# Mutating a minibinder against a DUF1488 domain-containing protein

The target is a DUF1488 domain-containing protein from Oxalobacteraceae.

Target sequence: MSRTLQPALTNDGVAFTVTVESVKHQCLVTHDAIQMLSAMKSIDDHDADMIDLFHAYEATINGVARRLVAAGVPGRPLVMRSTTFSAPHTA

Starting binder sequence: MSEEELLEEIREFFSSSEEEFKRFLKFVEAFKEGKPGVFANFLKSPNGTLYLLLFHAEEPDEAFVIRIDEEEMRIIQELFEIVLNQ

Structure prediction before any mutation:
């Protein structure tokens, strides 16, 4: 079973890994977080496959995940929620 | 406080890294210009540590994360209220 090598859809979102300083870190990006990213790019997420959306934003997701890991944000998995990608807009 | 006064206080958060302060300022300018795809968030870890995350969706390797405390968060929030309500 290749659980550590592929992004995988789960009930909570898409599971993936990033490597920082030669150490693999388990991460999870939630469904809501991916949908927040798709709204920023004006992609219709009504019927979109979550794995396809993950791949569309994979560079952003991985880049932010690596920076969170490097900053010492804890979590096993490290969870990235919609609030991770929210706009700095007034309520 | 004025934007200028807030930025002077925020400069102190980055006293050990002038480069990081310059990166923070680039995000502030992007917010002022209303650029799409620029985001800020305050994150709290399970152990209670606070972080500021800034990122630009088109430049993911330029994501910026720093550890902050409650006072620093309040000052940064005040700056963003001014910048976003212009």
């Amino acid at each position: 079973m290749s659980r550590t090598l592929q992004p995988a859809l789960t009930n909570d979102g898409v599971a993936f890994t990033v490597t920082v300083e030669s150490v693999k870190h388990q991460c999870l990006v939630t469904h809501d977080a991916i949908q927040m990213l798709s709204a920023m790019k004006s992609i219709d997420d009504h019927d979109a496959d979550m794995i396809d959306l993950f791949h569309a934003y994979e560079a952003t997701i991985n880049g932010v995940a690596r920076r969170l890991v490097a900053a010492g944000v804890p979590g096993r998995p490290l969870v990235m929620r919609s609030t991770t990608f929210s706009a700095p807009h007034t309520a | 406080m004025s934007e200028e006064e807030l930025l002077e206080e925020i400069r102190e958060f980055f006293s050990s890294s002038e480069e990081e302060f310059k990166r923070f300022l680039k995000f502030v300018e992007a917010f002022k210009e209303g650029k799409p795809g620029v985001f800020a968030n305050f994150l709290k870890s399970p152990n209670g540590t606070l972080y500021l995350l800034l990122f630009h969706a088109e430049e993911p390797d330029e994501a910026f994360v720093i550890r902050i405390d409650e006072e620093e968060m309040r000052i940064i929030q005040e700056l963003f209220e001014i910048v976003l309500n212009q």

All structures and binding outcomes here are computed, not measured.

## Y51S + F55I

Does binding get better or worse with Y51S + F55I?

Prediction: Worse, most likely. Both mutations remove aromatic rings from the binder's second strand. Neither the starting design nor this mutant docks convincingly, so contacts cannot explain the difference.

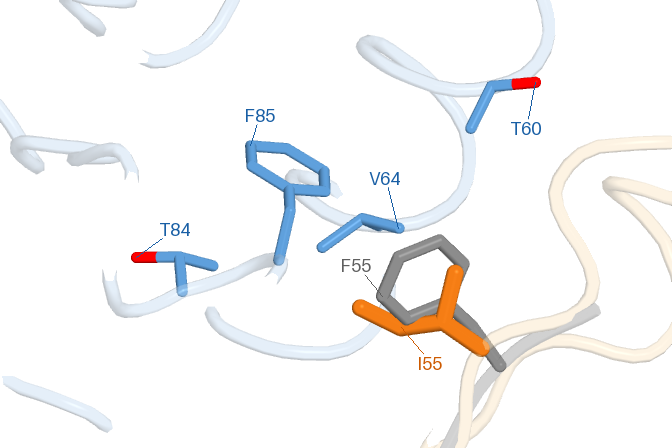
F55I near target T60, V64, T84 and F85, with the old side chain gray, the new one orange and target residues blue. In every panel, a dashed line is a polar contact in that particular model; the text follows the consensus of the predictions, so the two can differ.

## S45A + Y51W

Does the binder attach better after S45A + Y51W?

Prediction: Yes, far better. A defined binding mode emerges: A45, on the first strand, touches target P74, while W51 lies across target A71, G72, V73 and P74. The broad indole ring plausibly suits this small, nonpolar patch, though either mutation may contribute. This becomes the parent sequence.

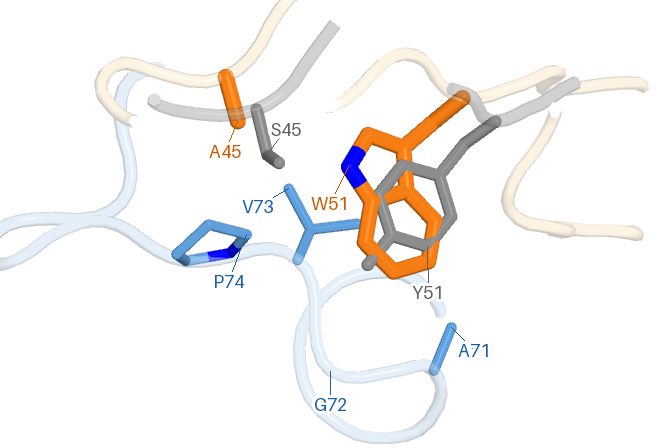
Y51W and S45A beside target A71, G72, V73 and P74.

## L43N + P60I

Does L43N + P60I bind more tightly or more loosely than the parent sequence?

Prediction: Much more loosely. In the parent, first-strand L43 rests on target T84, and loop residue P60 on target T60 and G63. The mutant has no reliable placement, perhaps because asparagine is too polar or the loop needs proline's rigidity.

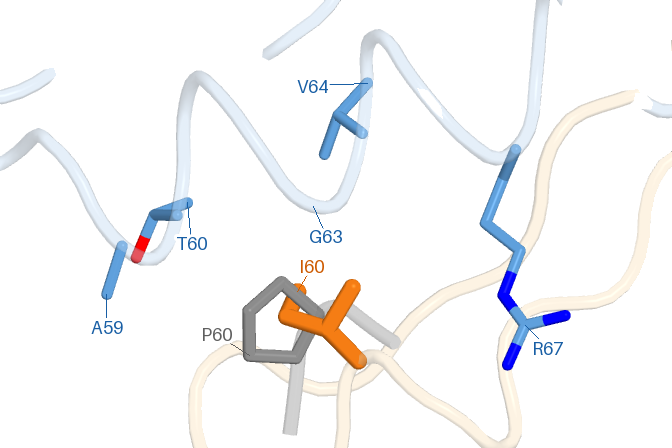
P60I near target A59, T60, G63, V64 and R67.

## A57M + F80I

Is A57M + F80I neutral for binding?

Prediction: No, it is beneficial. Loop position 57 keeps its backbone hydrogen bond to target T60, and the longer methionine reaches target L37 and Y57. That nonpolar contact may outweigh binder A40 leaving target P88. Position 80, in the third helix, makes no lasting contact either way. Both mutations join the parent sequence.

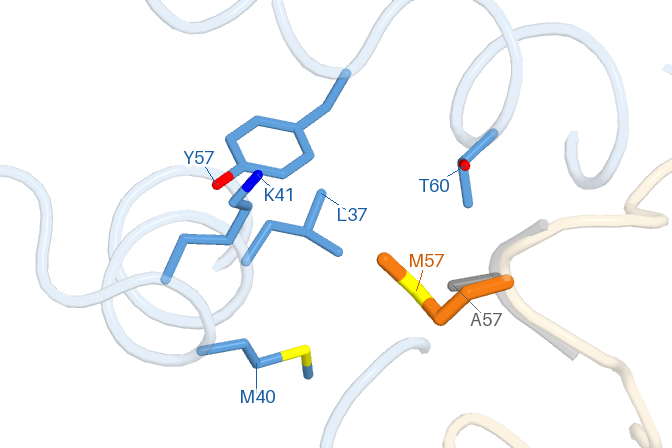
A57M among target L37, M40, K41, Y57 and T60.

## W51R + P60E

Does W51R + P60E improve or worsen binding?

Prediction: It most likely worsens it greatly. Charges replace the tryptophan covering target A71 to P74 and the proline against target T60 and G63. No dependable pose remains, suggesting that one or both patches need a nonpolar partner.

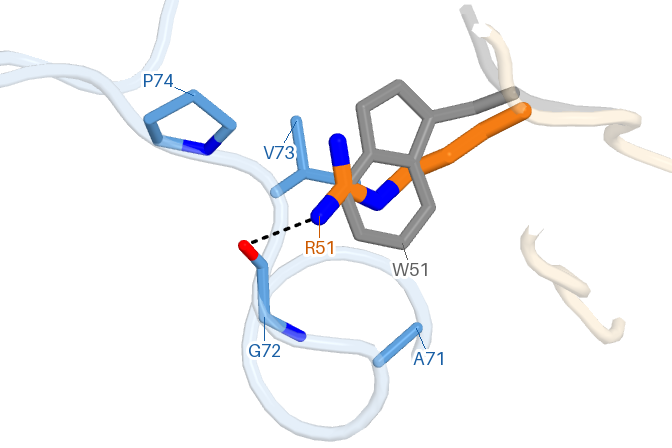
W51R beside target A71, G72, V73 and P74.

## F31I + F39M + D61E

After F31I + F39M + D61E, does the binder attach better than before?

Prediction: Yes, it attaches better. In the second helix, I31 reaches target P88, where phenylalanine had no stable contact. First-strand M39 gives up target F85 but keeps M40, S86 and A87. Loop residue E61 retains the salt bridge to target R66 and adds contact with G63.

Binder A40 regains target P88 and forms a backbone hydrogen bond with S86, while binder N41 bonds to target T83's backbone. The strand may be better seated, but no mutation can be singled out. All three enter the parent sequence.

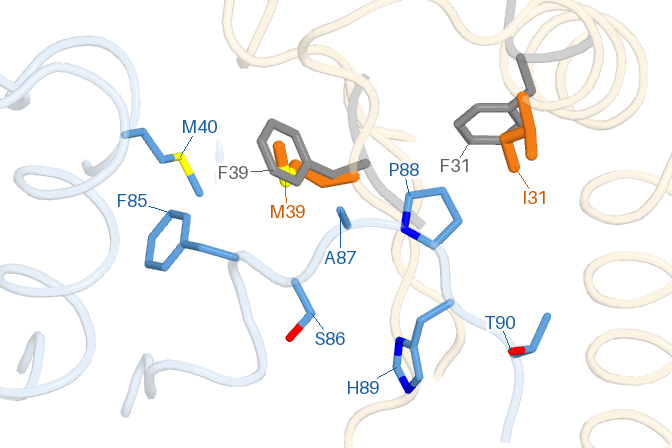
F39M and F31I near target M40 and F85 to T90.

## V38M + A40I + A63K

Is binding tighter or looser with V38M + A40I + A63K?

Prediction: Far looser. On the first strand, position 38 still only grazes target A87 and P88, while I40 keeps P88 but loses the backbone bond to S86. Loop residue K63 retains target R67 and adds G63 and V64, yet binder P60 and L53 lose packing. Extra bulk may displace neighbours, and lysine beside arginine risks repulsion.

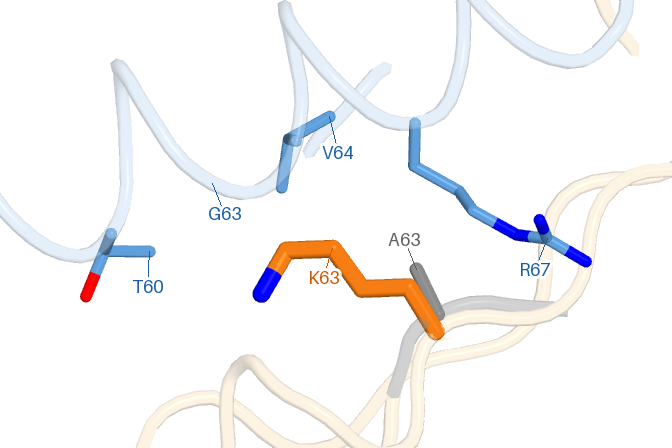
A63K near target T60, G63, V64 and R67.

## P60A + A63V + E81M

Does P60A + A63V + E81M leave binding unchanged?

Prediction: No, it is very detrimental. A60 only brushes the surface that proline covered. V63 adds target V64 but loses the backbone bond to R67, and binder E61 lets go of target G63 and R66. Third-helix position 81 still touches target T90. The loop appears unseated, despite a new salt bridge from binder E58 to target K41.

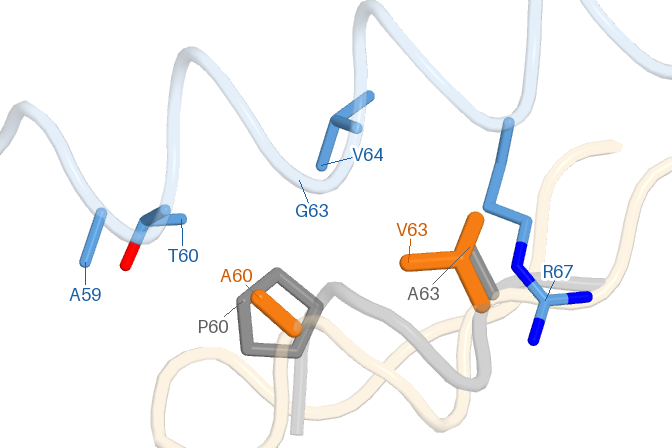
P60A and A63V near target A59, T60, G63, V64 and R67.

## A45M + E61Y

Is binding better or worse with A45M + E61Y?

Prediction: Much worse, most likely. M45 adds target V73 to its P74 contact, while Y61 trades target G63 and R66 for A59 and T60. Farther away, binder I31 leaves target P88, and binder M39 and A40 lose S86. The larger side chains may shift the whole binder.

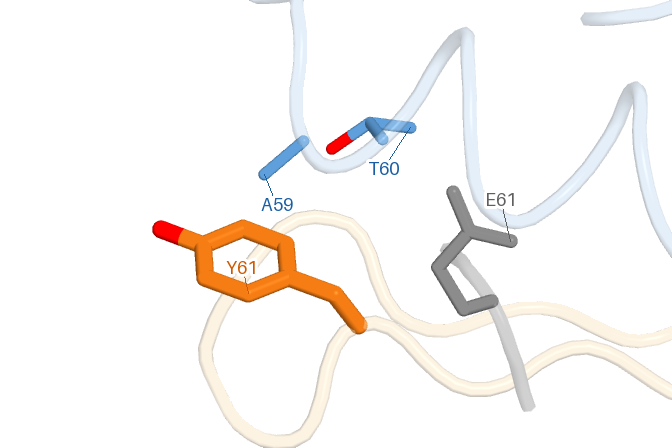
E61Y near target A59 and T60, with the old binder laid onto the new pose.

## R23E + M39Y

Does R23E + M39Y make the binder attach better?

Prediction: No, it attaches less well. R23E, in the second helix, removes a positive charge near target R67 but gains no lasting contact. Y39 swaps target M40 for F85, and binder A40 loses its backbone bond to S86. A rigid ring may fit this strand less well than flexible methionine.

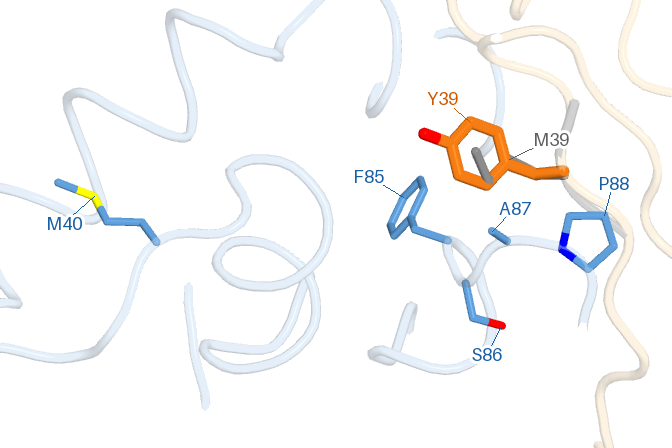
M39Y near target M40, F85, S86, A87 and P88.

## E58R + E61A

Does E58R + E61A hold the target more tightly or more loosely than the parent sequence?

Prediction: Neither; it binds about as well. Loop position 58 has no persistent contact before or after. A61 gives up target G63 and the R66 salt bridge, merely grazing R67, so that bridge appears dispensable. The parent sequence stays.

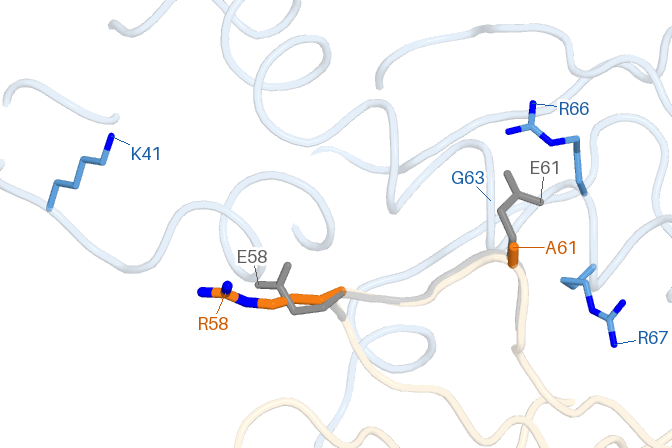
E61A and E58R near target K41, G63, R66 and R67.

## V38N + E61R

Is V38N + E61R a neutral change?

Prediction: No, it is highly detrimental. The mutant has no convincing pose. V38 only skimmed target A87 and P88, although valine may stabilize its own strand. Since alanine is tolerated at 61, repulsion from target R66 is a likelier cause than the missing salt bridge.

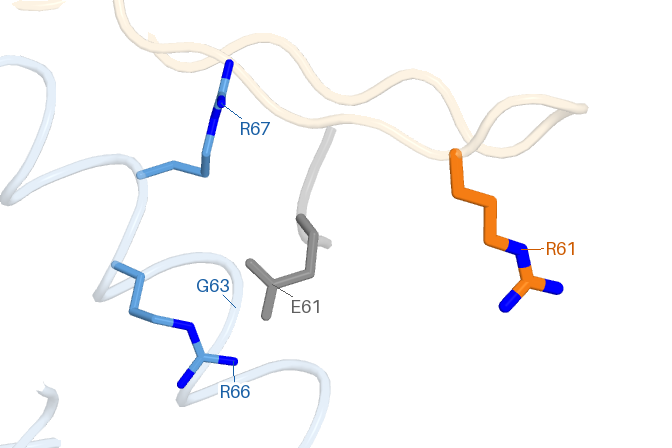
E61R near target G63, R66 and R67, with the mutant laid onto the parent's pose.

## P60F + L84D

Does binding improve or decline with P60F + L84D?

Prediction: It most likely declines sharply. F60 keeps target T60 and G63 and adds A59. In the third helix, however, leucine's packing against target P88, H89 and T90 dwindles to aspartate brushing the first two. Binder A40 also loses its bond to target S86. Both the loop's shape and the helix's nonpolar contact may suffer.

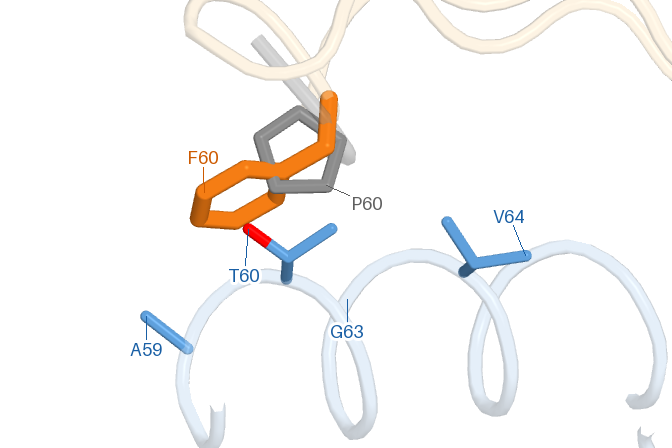
P60F near target A59, T60, G63 and V64.

## N47T + V65G

Is attachment better after N47T + V65G?

Prediction: No, it is far poorer. In the parent, loop residue N47 touches target P74, and third-strand V65 sits against target R67, L68 and A71. The mutant finds no reliable pose. Glycine removes that packing and may also destabilize the strand.

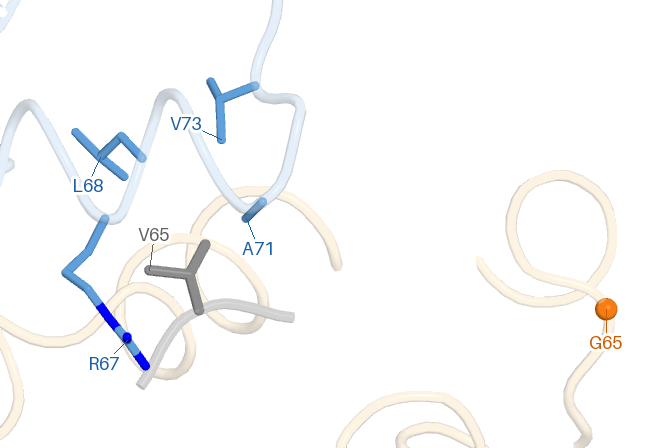
V65G near target R67, L68, A71 and V73, with the mutant laid onto the parent's pose.

## N41Y + A45D + P60L

Does N41Y + A45D + P60L tighten or loosen binding?

Prediction: It loosens it greatly, leaving no trustworthy pose. First-strand N41 hydrogen-bonds to the backbone of target T83 and T84, which tyrosine probably cannot mimic. D45 brings charge to the site facing target P74, and L60 replaces the proline against target T60 and G63. Any could be responsible.

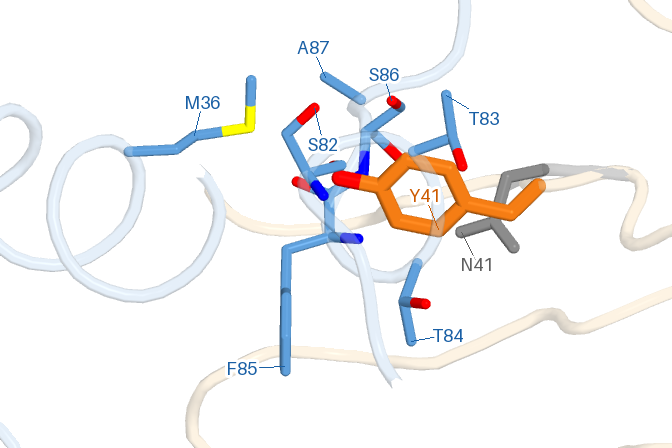
N41Y near target M36 and S82 to A87, with the mutant laid onto the parent's pose.

## V38Y + W51L

Is V38Y + W51L neutral for binding?

Prediction: No, it is strongly detrimental. Y38 loses valine's faint contact with target A87 and P88. Of tryptophan's patch, L51 reaches only target V73, and binder I31, M39 and A40 lose contacts too. Being nonpolar may not suffice at 51 without a broad ring.

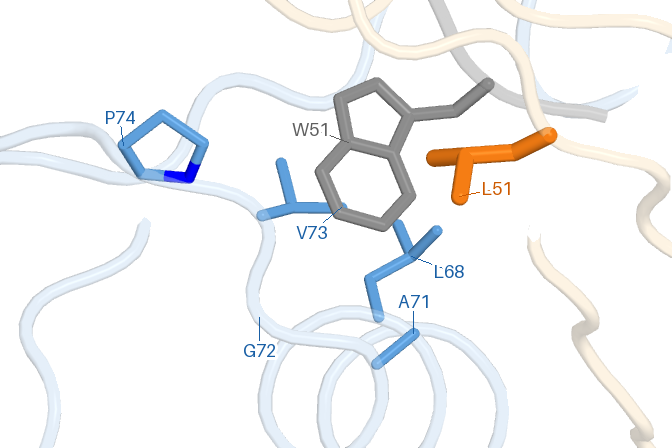
W51L near target L68, A71, G72, V73 and P74.

## T49Y + P60W + L84T

Does binding get worse or better with T49Y + P60W + L84T?

Prediction: Far worse, most likely. Second-strand Y49 loses threonine's slight touch on target P74, and binder T84 keeps only target H89, dropping P88 and T90. W60 adds target A59, but binder M57 and E61 lose packing on target T60 and G63, respectively, suggesting a disturbed loop.

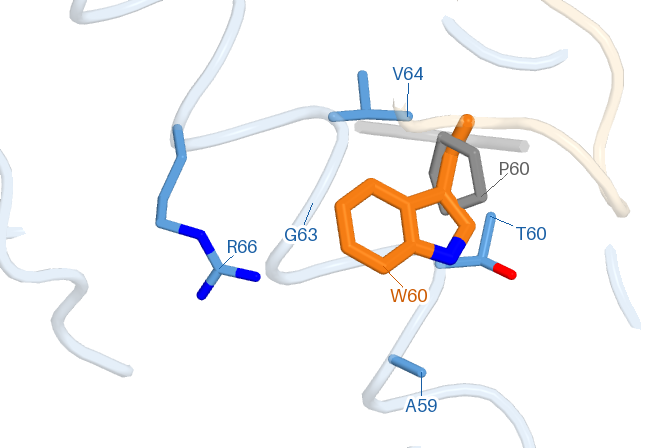
P60W near target A59, T60, G63, V64 and R66.

## What this target wants from a binder

The best design carries F31I + F39M + S45A + Y51W + A57M + D61E + F80I and is predicted to bind far better than the starting design.

Best binder sequence: MSEEELLEEIREFFSSSEEEFKRFLKFVEAIKEGKPGVMANFLKAPNGTLWLLLFHMEEPEEAFVIRIDEEEMRIIQELIEIVLNQ

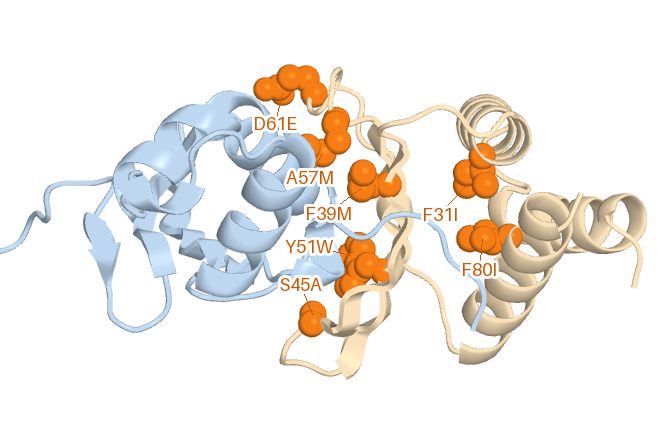
The whole complex, with the target pale blue, the binder pale orange and side chains that differ from the start as orange spheres.

The predictions favor largely nonpolar coverage of three regions, though mutations always come in groups, so individual preferences are inferences.

At target A71 to P74, they favor a broad tryptophan at binder position 51, with small A45 nearby. Along the target helix from T60 to A71, they favor hydrophobic L53, F55 and V65, compact P60 and A63, and a flexible M57 that also reaches target L37. Along target T83 to T90, they favor nonpolar I31, M39, L43 and L84, with small A40 and polar N41 hydrogen-bonding to the target's backbone.

The predictions disfavor charge on the nonpolar patches, extra bulk at 40 or 63, and shrinking 51, 65 or 84. Every mutant replacing P60 fares far worse. The salt bridge from binder E61 appears optional, but a positive charge there, facing target R66, is best avoided.